An antibody Fv against a Paracoccaceae aspartyl-tRNA synthetase

The surface covered by this antibody centred on a short, hydrophobic helix, surrounded by loops and strands bearing histidines and charged side chains. The target was an aspartyl-tRNA synthetase from Paracoccaceae, possibly just one domain of it. Every structure and binding effect described here came from computation, not experiment.

Target sequence: MPRYVSLKGKEGNARRGPGLTHRIDWVFVRAGMPLRITGEYEHWRRIEDAEGAGGWVHFALLSGVRSAQVVVDLAEFHDRPEDDSVVSFKAEKDVIGWIQECAPDWCRLSIDGEKGWVRKTALWGVDPGEIVE

Starting antibody: VH: DVQLQESGPSLVKPSQTLSLTCSVTGDSITNDDWSWIRKFPGNRLEYMGFVTFSGKIYYNPSLKSRISITRDTSKNQYYLDLNSVTTEDTATYYCANIKDFYWGQGTLVTVSA VL: DIVLTQSPATLSVTPGNSVSLSCRASQSVEKFFHWYQQKSHESPRLLIKYATTRASGIPSRFSGSGSGTDFTLSINSVETEDFGMYFCQQFASSPFTFGGGTKLEIK

In silico complex, binder last:
């Protein structure tokens, strides 16, 4: 069961409680941003973002496709999941990439069609040791 | 591009179980939510149920005693079983994904003796 | 169950004129609401998702408006290819439901 999901579409309302009658606290506006599910009630999911902001969103606003967000100032992406392999490109903090696969300490992301391996310590959106195939 | 294809019998006798398969290509069924919908003669649509990307299943209460939706992630397929059918279950059955809403071509299932 | 009531049941229009189709929900569905088109012998086609967003590949003459309980699909300058059935659908709460449809026909 995945604990991480992504935002489907350009925006989604996050509410204080699981229902349309609950106050909207946030409007998430980054398509594809990673979100962590921390609760569930009927068609509603409690989520949080990389900064701990959270709320209840309708399940239809979420996708099972996995993404991750760069949380270091500048992340190096490699052609292999090894520290001494070639750096293919770099990405700044808050850049979102689509997870292609994850080994215990590394994930391969796609950013604007470019693929590369990056240390999980540079990412938010995947658990330590989590395998993603 | 995501494509969905229904398969199964076109004729089922009353009291039997209607069983259909939806084969999905172009995406993994673990990435989205997948549904069964049917269209009766006279253009009335009924949402039968769906399975989420995490495997949680929701059924229309009007069908809950007779319906089963399952999936096989290794085959990238999901299934409909509808038990104890009657002639009122005659309809075109569609598989569909909820959020980007791709529909299969549909399969007409006739229930008659 | 949330009931979706579409009106009118049939709408006759001369190509080139504009039309509006109505769908009303028995309780709020916010924007968890889609519009579909279905032509004879075809599967339903998503037109407008989340009440107001055109689906990919849908001509700009189609637009959706509304939130909550009252929804409108507008077609500017109807073309001959637009004739067929139009359905609304809510997915705010189970069971998800469809409207009864509006038939758009040439006149």
């Amino acid at each position: 069961m995945p604990r991480y999901v992504s935002l489907k579409g350009k925006e989604g309302n996050a509410r204080r409680g699981p229902g349309l009658t609950h106050r909207i606290d946030w409007v998430f506006v980054r398509a594809g941003m990673p979100l962590r599910i921390t609760g569930e009630y009927e068609h509603w999911r409690r989520i949080e973002d990389a900064e701990g902001a959270g709320g209840w969103v309708h399940f239809a606003l979420l996708s099972g496709v996995r993404s991750a967000q760069v949380v270091v100032d500048l992340a190096e992406f490699h052609d292999r999941p090894e520290d001494d392999s070639v750096v293919s490109f770099k990405a700044e903090k808050d850049v979102i990439g689509w997870i292609q696969e994850c080994a215990p300490d590394w994930c391969r992301l796609s950013i604007d069609g470019e693929k590369g391996w990056v240390r999980k310590t540079a990412l938010w959106g995947v658990d330590p040791g989590e395998i993603v195939e | 591009d995501v494509q969905l294809q229904e398969s199964g019998p076109s004729l089922v006798k009353p009291s039997q179980t209607l069983s259909l398969t939806c084969s999905v290509t172009g995406d993994s069924i673990t990435n989205d939510d997948w549904s069964w919908i049917r269209k009766f003669p006279g253009n009335r649509l009924e949402y039968m149920g769906f399975v989420t990307f995490s495997g949680k299943i929701y059924y229309n209460p009007s069908l809950k005693s007779r319906i089963s939706i399952t999936r096989d992630t290794s085959k990238n397929q999901y299934y409909l079983d509808l038990n104890s059918v009657t002639t009122e279950d005659t309809a075109t059955y569609y598989c569909a994904n909820i959020k980007d809403f791709y529909w299969g071509q549909g399969t007409l299932v006739t229930v008659s003796a | 169950d949330i009931v979706l009531t579409q009106s009118p049941a049939t709408l006759s229009v001369t190509p080139g004129n504009s039309v509006s189709l109505s769908c009303r929900a028995s309780q709020s569905v916010e924007k968890f609401f889609h519009w579909y088109q279905q032509k004879s012998h075809e599967s339903p086609r998503l037109l407008i998702k989340y009440a107001t967003t055109r689906a990919s590949g849908i001509p700009s003459r189609f637009s959706g408006s509304g939130s909550g309980t009252d929804f409108t699909l507008s077609i500017n300058s109807v073309e001959t290819e637009d004739f067929g059935m139009y359905f609304c659908q809510q997915f705010a709460s189970s069971p998800f439901t469809f409207g009864g449809g509006t038939k758009l026909e040439i006149k």

Numbering runs sequentially along each chain, without an antibody numbering scheme. The target's helix comprised Phe59, Ala60 and Leu61, with His58 just before it and the Leu62 to Val65 loop just after. Glu40, Glu42, His43 and Arg45 faced mainly the heavy chain, while Arg15 and Leu20 faced the light chain. Each design was built from, and compared with, the best so far: the incumbent.

Heavy-chain F101G + light-chain S94G scored far above the starting antibody and became the incumbent. Position 101, in CDR-H3, had no steady target contact before or after. In CDR-L3, Gly94 kept the backbone hydrogen bond to target His43 but gave up serine's other interactions with it. The contacts did not explain the gain, though glycine may have let either loop settle more comfortably.

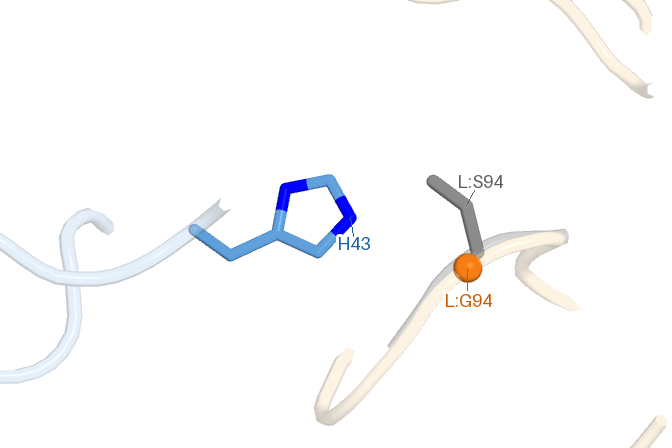
Light-chain S94G beside target His43, with the old side chain gray, the new one orange and target residues blue. The close-ups each come from a single predicted structure, whose polar contacts are dashed; a bond that most other predictions lack is treated as absent in the text.

The predicted effect of heavy-chain F53L + light-chain F32L was strongly negative. Phe53, in CDR-H2, had rested against target Val5, Ser63 and Gly64; leucine met Arg3 instead. In CDR-L1, Leu32 retained target Leu20 and His58 but lost Ala60 and Leu61. Heavy-chain bonds to Glu40 and Arg45 also disappeared. Leucine apparently could not replace a broad, flat ring at one or both sites.

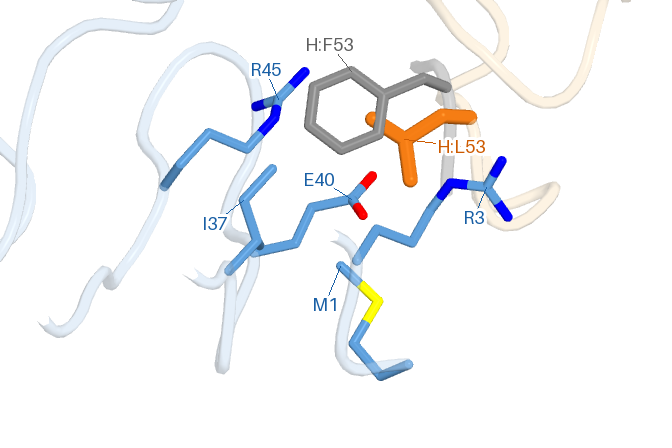
Heavy-chain F53L, with the old binder laid onto the new pose, near target Arg3, Ile37, Glu40 and Arg45.

Light-chain F32L + F91Y scored below the incumbent. Tyr91 preserved phenylalanine's contacts with target His58 and Ala60, whereas Leu32 reached only His58, and light-chain Tyr50 lost its hydrogen bond to Ala60. Thinner coverage of the helix was the likelier cause.

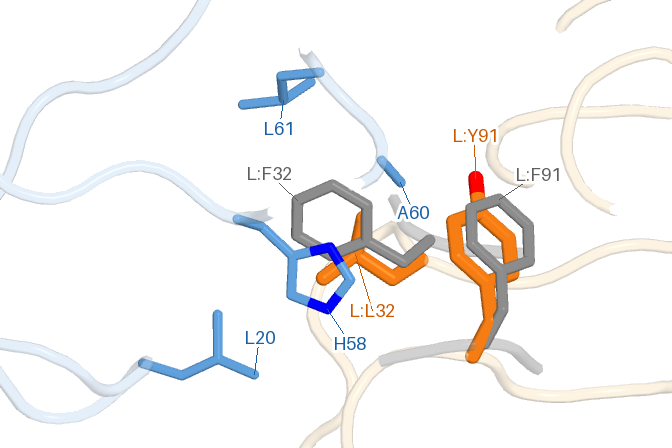
Light-chain F32L + F91Y with target Leu20, His58, Ala60 and Leu61.

With heavy-chain N31H + W34Y, predicted affinity was higher, and both substitutions were kept. In CDR-H1, His31 matched asparagine's backbone hydrogen bond to target Gly64 and its contact with Val65, while position 34 stayed off the target. Heavy-chain Phe53 gained Leu62, but heavy-chain Lys99 let go of Phe59. That exchange singled out neither substitution.

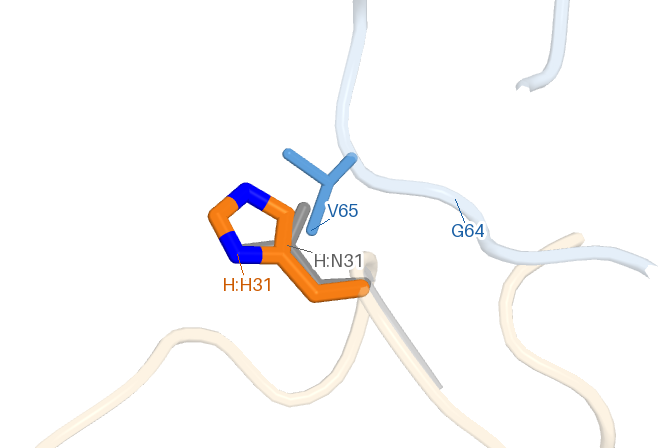
Heavy-chain N31H beside target Gly64 and Val65.

Heavy-chain K56R + I57P scored level with the incumbent, which stayed. Arginine maintained lysine's salt bridge to target Glu40, though not its close packing, and position 57 made no steady contact either way. Either positive side chain seemed adequate.

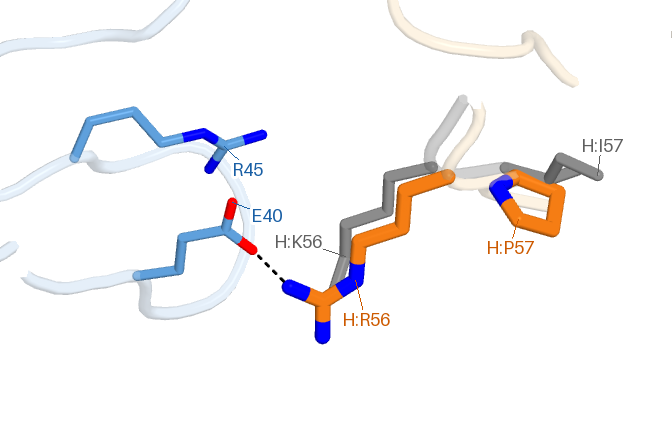
Heavy-chain K56R + I57P near target Glu40 and Arg45.

Heavy-chain F53Y + Y58F gave much lower predicted affinity. Tyr53 still met target Val5 and Gly64 but lost Leu62 and Ser63. Phe58 remained against Glu42 and His43, yet without a hydroxyl it could not hydrogen-bond to Arg45 or the Glu42 backbone. Adding one hydroxyl and removing the other could each have been costly.

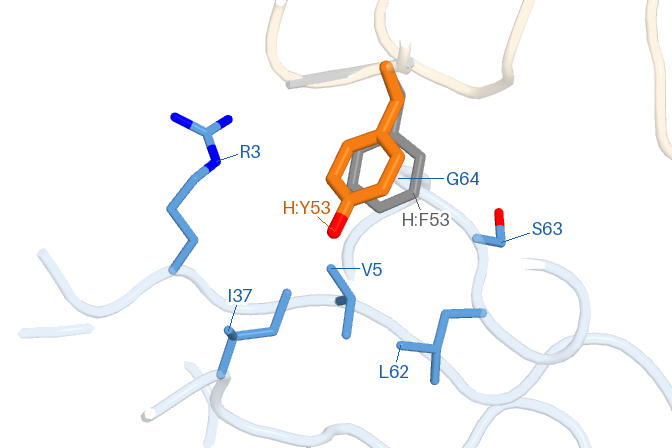
Heavy-chain F53Y among target Val5, Leu62, Ser63 and Gly64.

Heavy-chain K56R + light-chain S28R left predicted affinity essentially unchanged and was not adopted. The Glu40 salt bridge survived again. Where Ser28 had only grazed target Leu20, arginine hydrogen-bonded to its backbone, but also approached the positive Arg15. Attraction and repulsion may have cancelled.

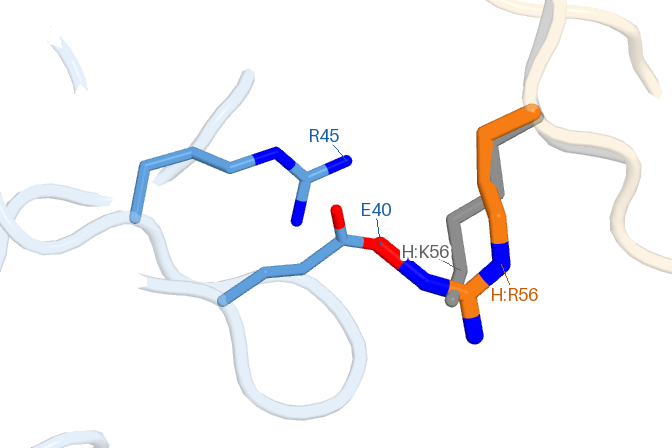
Heavy-chain K56R near target Glu40 and Arg45.

Heavy-chain F53L + light-chain F32I scored far below the incumbent. Leu53 merely brushed the patch that phenylalanine had covered, and Ile32 kept only target His58. Hydrogen bonds to Arg45 and Asn13 vanished too. Hydrophobicity alone again appeared insufficient without the rings' shape.

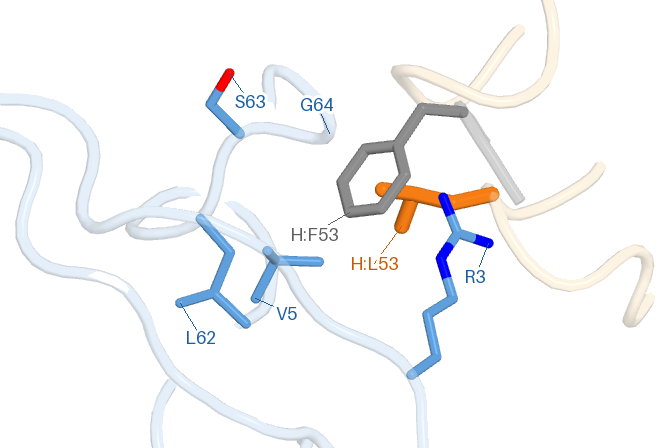
Heavy-chain F53L with target Arg3, Val5, Leu62, Ser63 and Gly64.

For light-chain Y50K + F96I, the predicted effect was large and negative. Lys50, in CDR-L2, kept the hydrogen bond to target Ala60 but placed a positive charge near Lys8, probably an unfavorable pairing. Ile96 held His43 but lost Phe59. The pose shifted, with the heavy chain gaining bonds to Glu40 and Arg45 while releasing Gly64 and Val65.

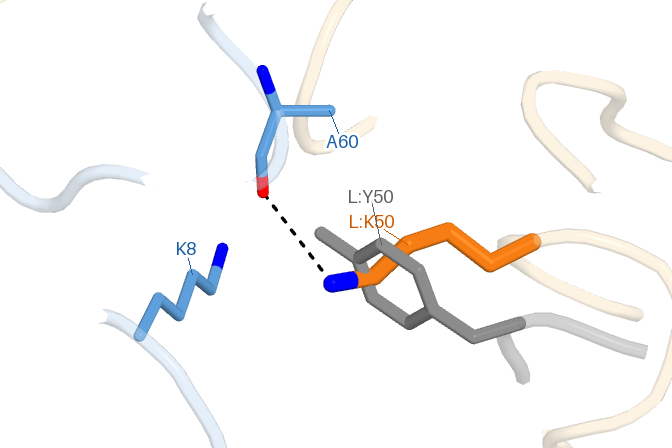
Light-chain Y50K beside target Lys8 and Ala60.

Predicted affinity was lower for heavy-chain G101F + light-chain E30D + K31D. The shorter Asp30 kept glutamate's salt bridge to target Arg15 and its contact with Leu20, but missed the hydrogen bond to Asn13. Neither other position steadily touched the target. Restoring Phe101 may have undone part of the earlier gain, though this design could not separate the effects.

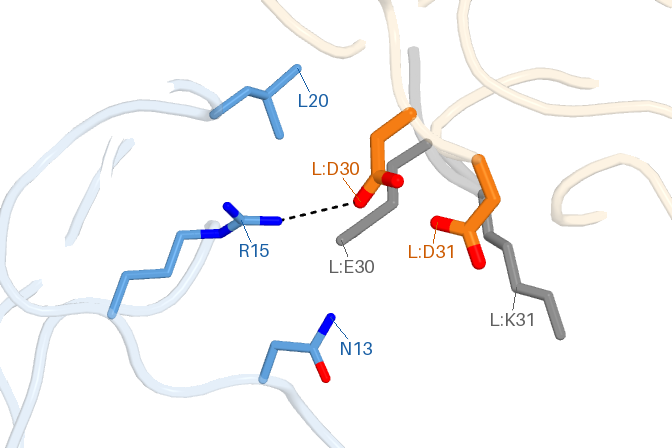
Light-chain E30D + K31D near target Asn13, Arg15 and Leu20.

Heavy-chain H31W + light-chain F96I had a negative predicted effect. Trp31 traded target Gly64 and Val65 for a backbone hydrogen bond to Arg3, perhaps because it was too bulky for histidine's place. Ile96 lost Phe59 and scarcely reached His43, while heavy-chain Phe50 and Tyr58 lost Phe59 and His43, respectively. The aromatic cluster seemed to loosen as a whole.

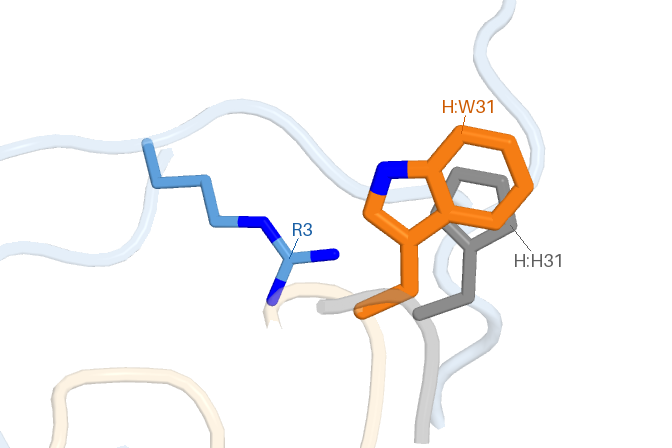
Heavy-chain H31W near target Arg3, with the old binder laid onto the new pose.

Light-chain F32Q + Y50W scored far below the incumbent. Polar Gln32 retained only target His58. Trp50 lay against Ala60 and Leu61 but lacked tyrosine's hydrogen bond to the Ala60 backbone. Its added bulk apparently did not make up for these losses.

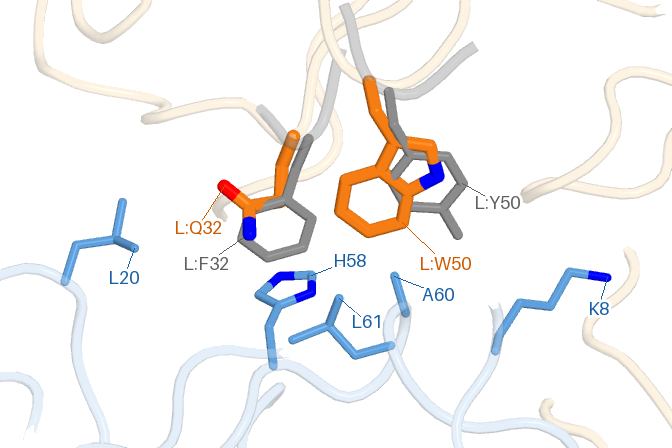
Light-chain F32Q + Y50W with target Lys8, Leu20, His58, Ala60 and Leu61.

Heavy-chain T30Q + Y58S + light-chain F32A sharply lowered predicted affinity. The complex could not be modelled reliably, so the new contacts were unknown. Thr30 had only skimmed target Gly64, making the removal of two well-connected rings the more plausible cause.

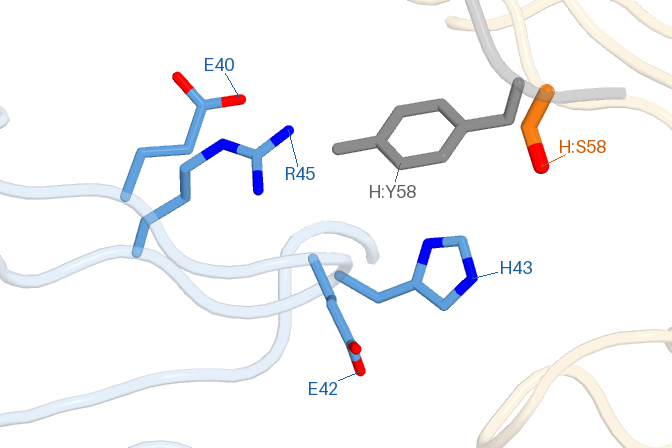
Heavy-chain Y58S with target Glu40, Glu42, His43 and Arg45.

Heavy-chain I57P + I98V + light-chain T53E scored above the incumbent and replaced it. In CDR-H3, Val98 nestled against target Phe59, which isoleucine had not steadily touched, although heavy-chain Phe53 lost Leu62. The other substituted positions remained away from the target. The new hydrophobic contact was a reasonable explanation, but Val98 was never tested alone.

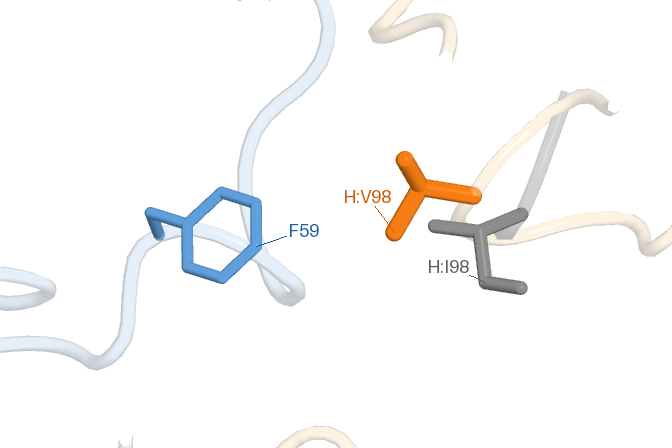
Heavy-chain I98V beside target Phe59.

Heavy-chain F53Y + Y58F, applied to this new incumbent, had a strongly negative predicted effect. Tyr53 lost target Ser63, and Phe58 again lacked the hydrogen bonds to Glu42 and Arg45. Light-chain Glu30 also released Asn13. The repeat suggested that the penalty belonged to this pair on either background.

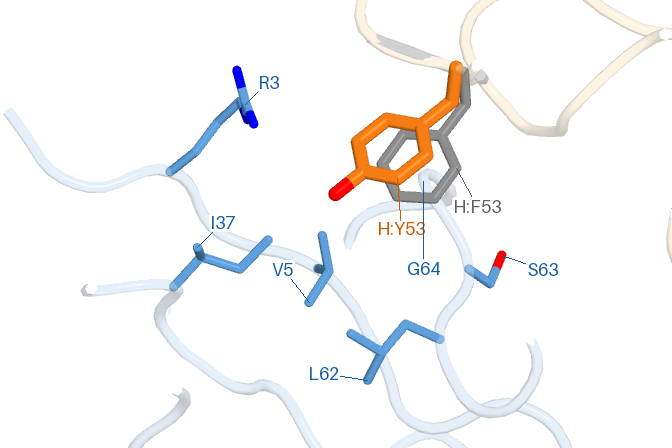
Heavy-chain F53Y near target Val5, Ser63 and Gly64.

Predicted affinity was far lower with light-chain Y50N + F91L. Asn50, probably too short, lost the hydrogen bond to target Ala60 and made no steady contact. Leu91 formed a backbone hydrogen bond to His58 but no longer leaned on Ala60. Heavy-chain Tyr58 also lost His43 and Arg45, suggesting that the disturbance spread across the interface.

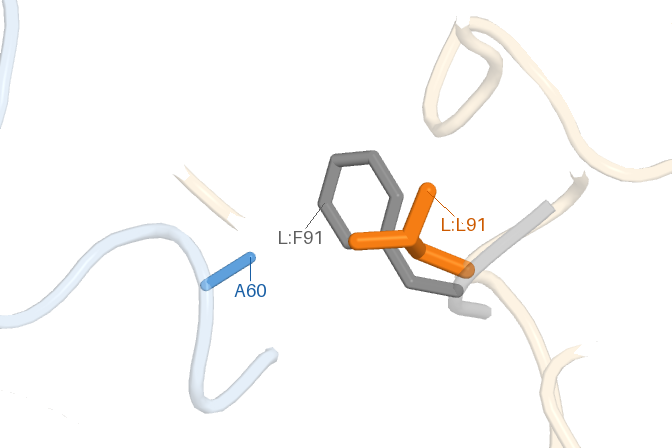
Light-chain F91L beside target Ala60.

Heavy-chain D33Q + F53L scored far below the incumbent. Gln33 kept aspartate's contact with target Phe59 and added a hydrogen bond to Arg45, but Leu53 made only glancing contact with Val5 and Gly64. Heavy-chain Lys56 lost its Glu40 salt bridge, and heavy-chain Phe50 lost Phe59. Leu53 was the likelier culprit, since every design containing it fared poorly.

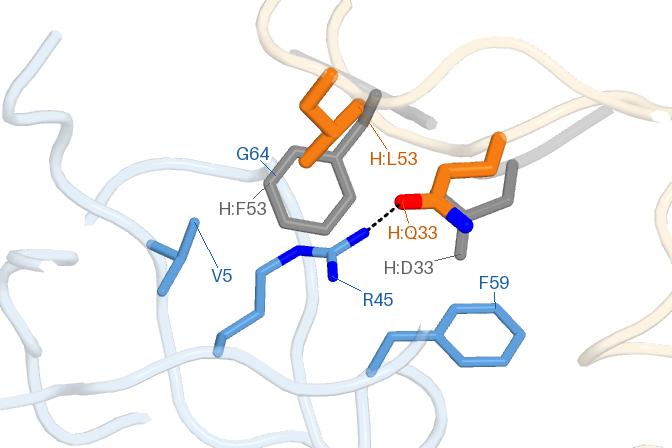
Heavy-chain D33Q + F53L, with the old binder laid onto the new pose, near target Val5, Arg45, Phe59 and Gly64.

The best design overall carried heavy-chain N31H + W34Y + I57P + I98V + F101G and light-chain T53E + S94G. It scored far above the starting antibody, with a confidently modelled interface.

Final antibody: VH: DVQLQESGPSLVKPSQTLSLTCSVTGDSITHDDYSWIRKFPGNRLEYMGFVTFSGKPYYNPSLKSRISITRDTSKNQYYLDLNSVTTEDTATYYCANVKDGYWGQGTLVTVSA VL: DIVLTQSPATLSVTPGNSVSLSCRASQSVEKFFHWYQQKSHESPRLLIKYATERASGIPSRFSGSGSGTDFTLSINSVETEDFGMYFCQQFASGPFTFGGGTKLEIK

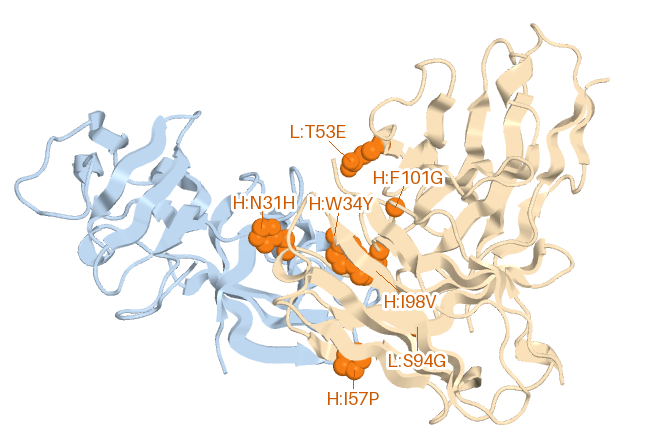
The final complex, with the target pale blue, the binder pale orange and side chains that differ from the start as orange spheres.

The predictions favored keeping a frame of aromatic rings around the target's helix. Light-chain Phe32 spanned Leu20, His58, Ala60 and Leu61, while light-chain Phe91 covered Ala60 and light-chain Tyr50 hydrogen-bonded to its backbone. Heavy-chain Phe50 and light-chain Phe96 enclosed His43 and Phe59, with the small, hydrophobic heavy-chain Val98 also against Phe59. Heavy-chain position 53 preferred phenylalanine over Val5, Ser63 and Gly64, and heavy-chain position 58 preferred tyrosine, whose hydroxyl could reach Glu42 and Arg45.

Around the rim, the predictions favored complementary charges: heavy-chain Lys56 or Arg56 for Glu40, heavy-chain Asp100 for Lys8, and light-chain Glu30 for Arg15. Backbone hydrogen bonds from heavy-chain His31 to Gly64 and light-chain Gly94 to His43 completed the grip.

Because substitutions always came in groups, these preferences remain inferences. The predictions argued against shrinking the contacting rings, swapping heavy-chain Phe53 and Tyr58, placing tryptophan at heavy-chain position 31, or bringing a positive charge near target Lys8. The gains came from designs that left the aromatic frame intact and adjusted the residues around it.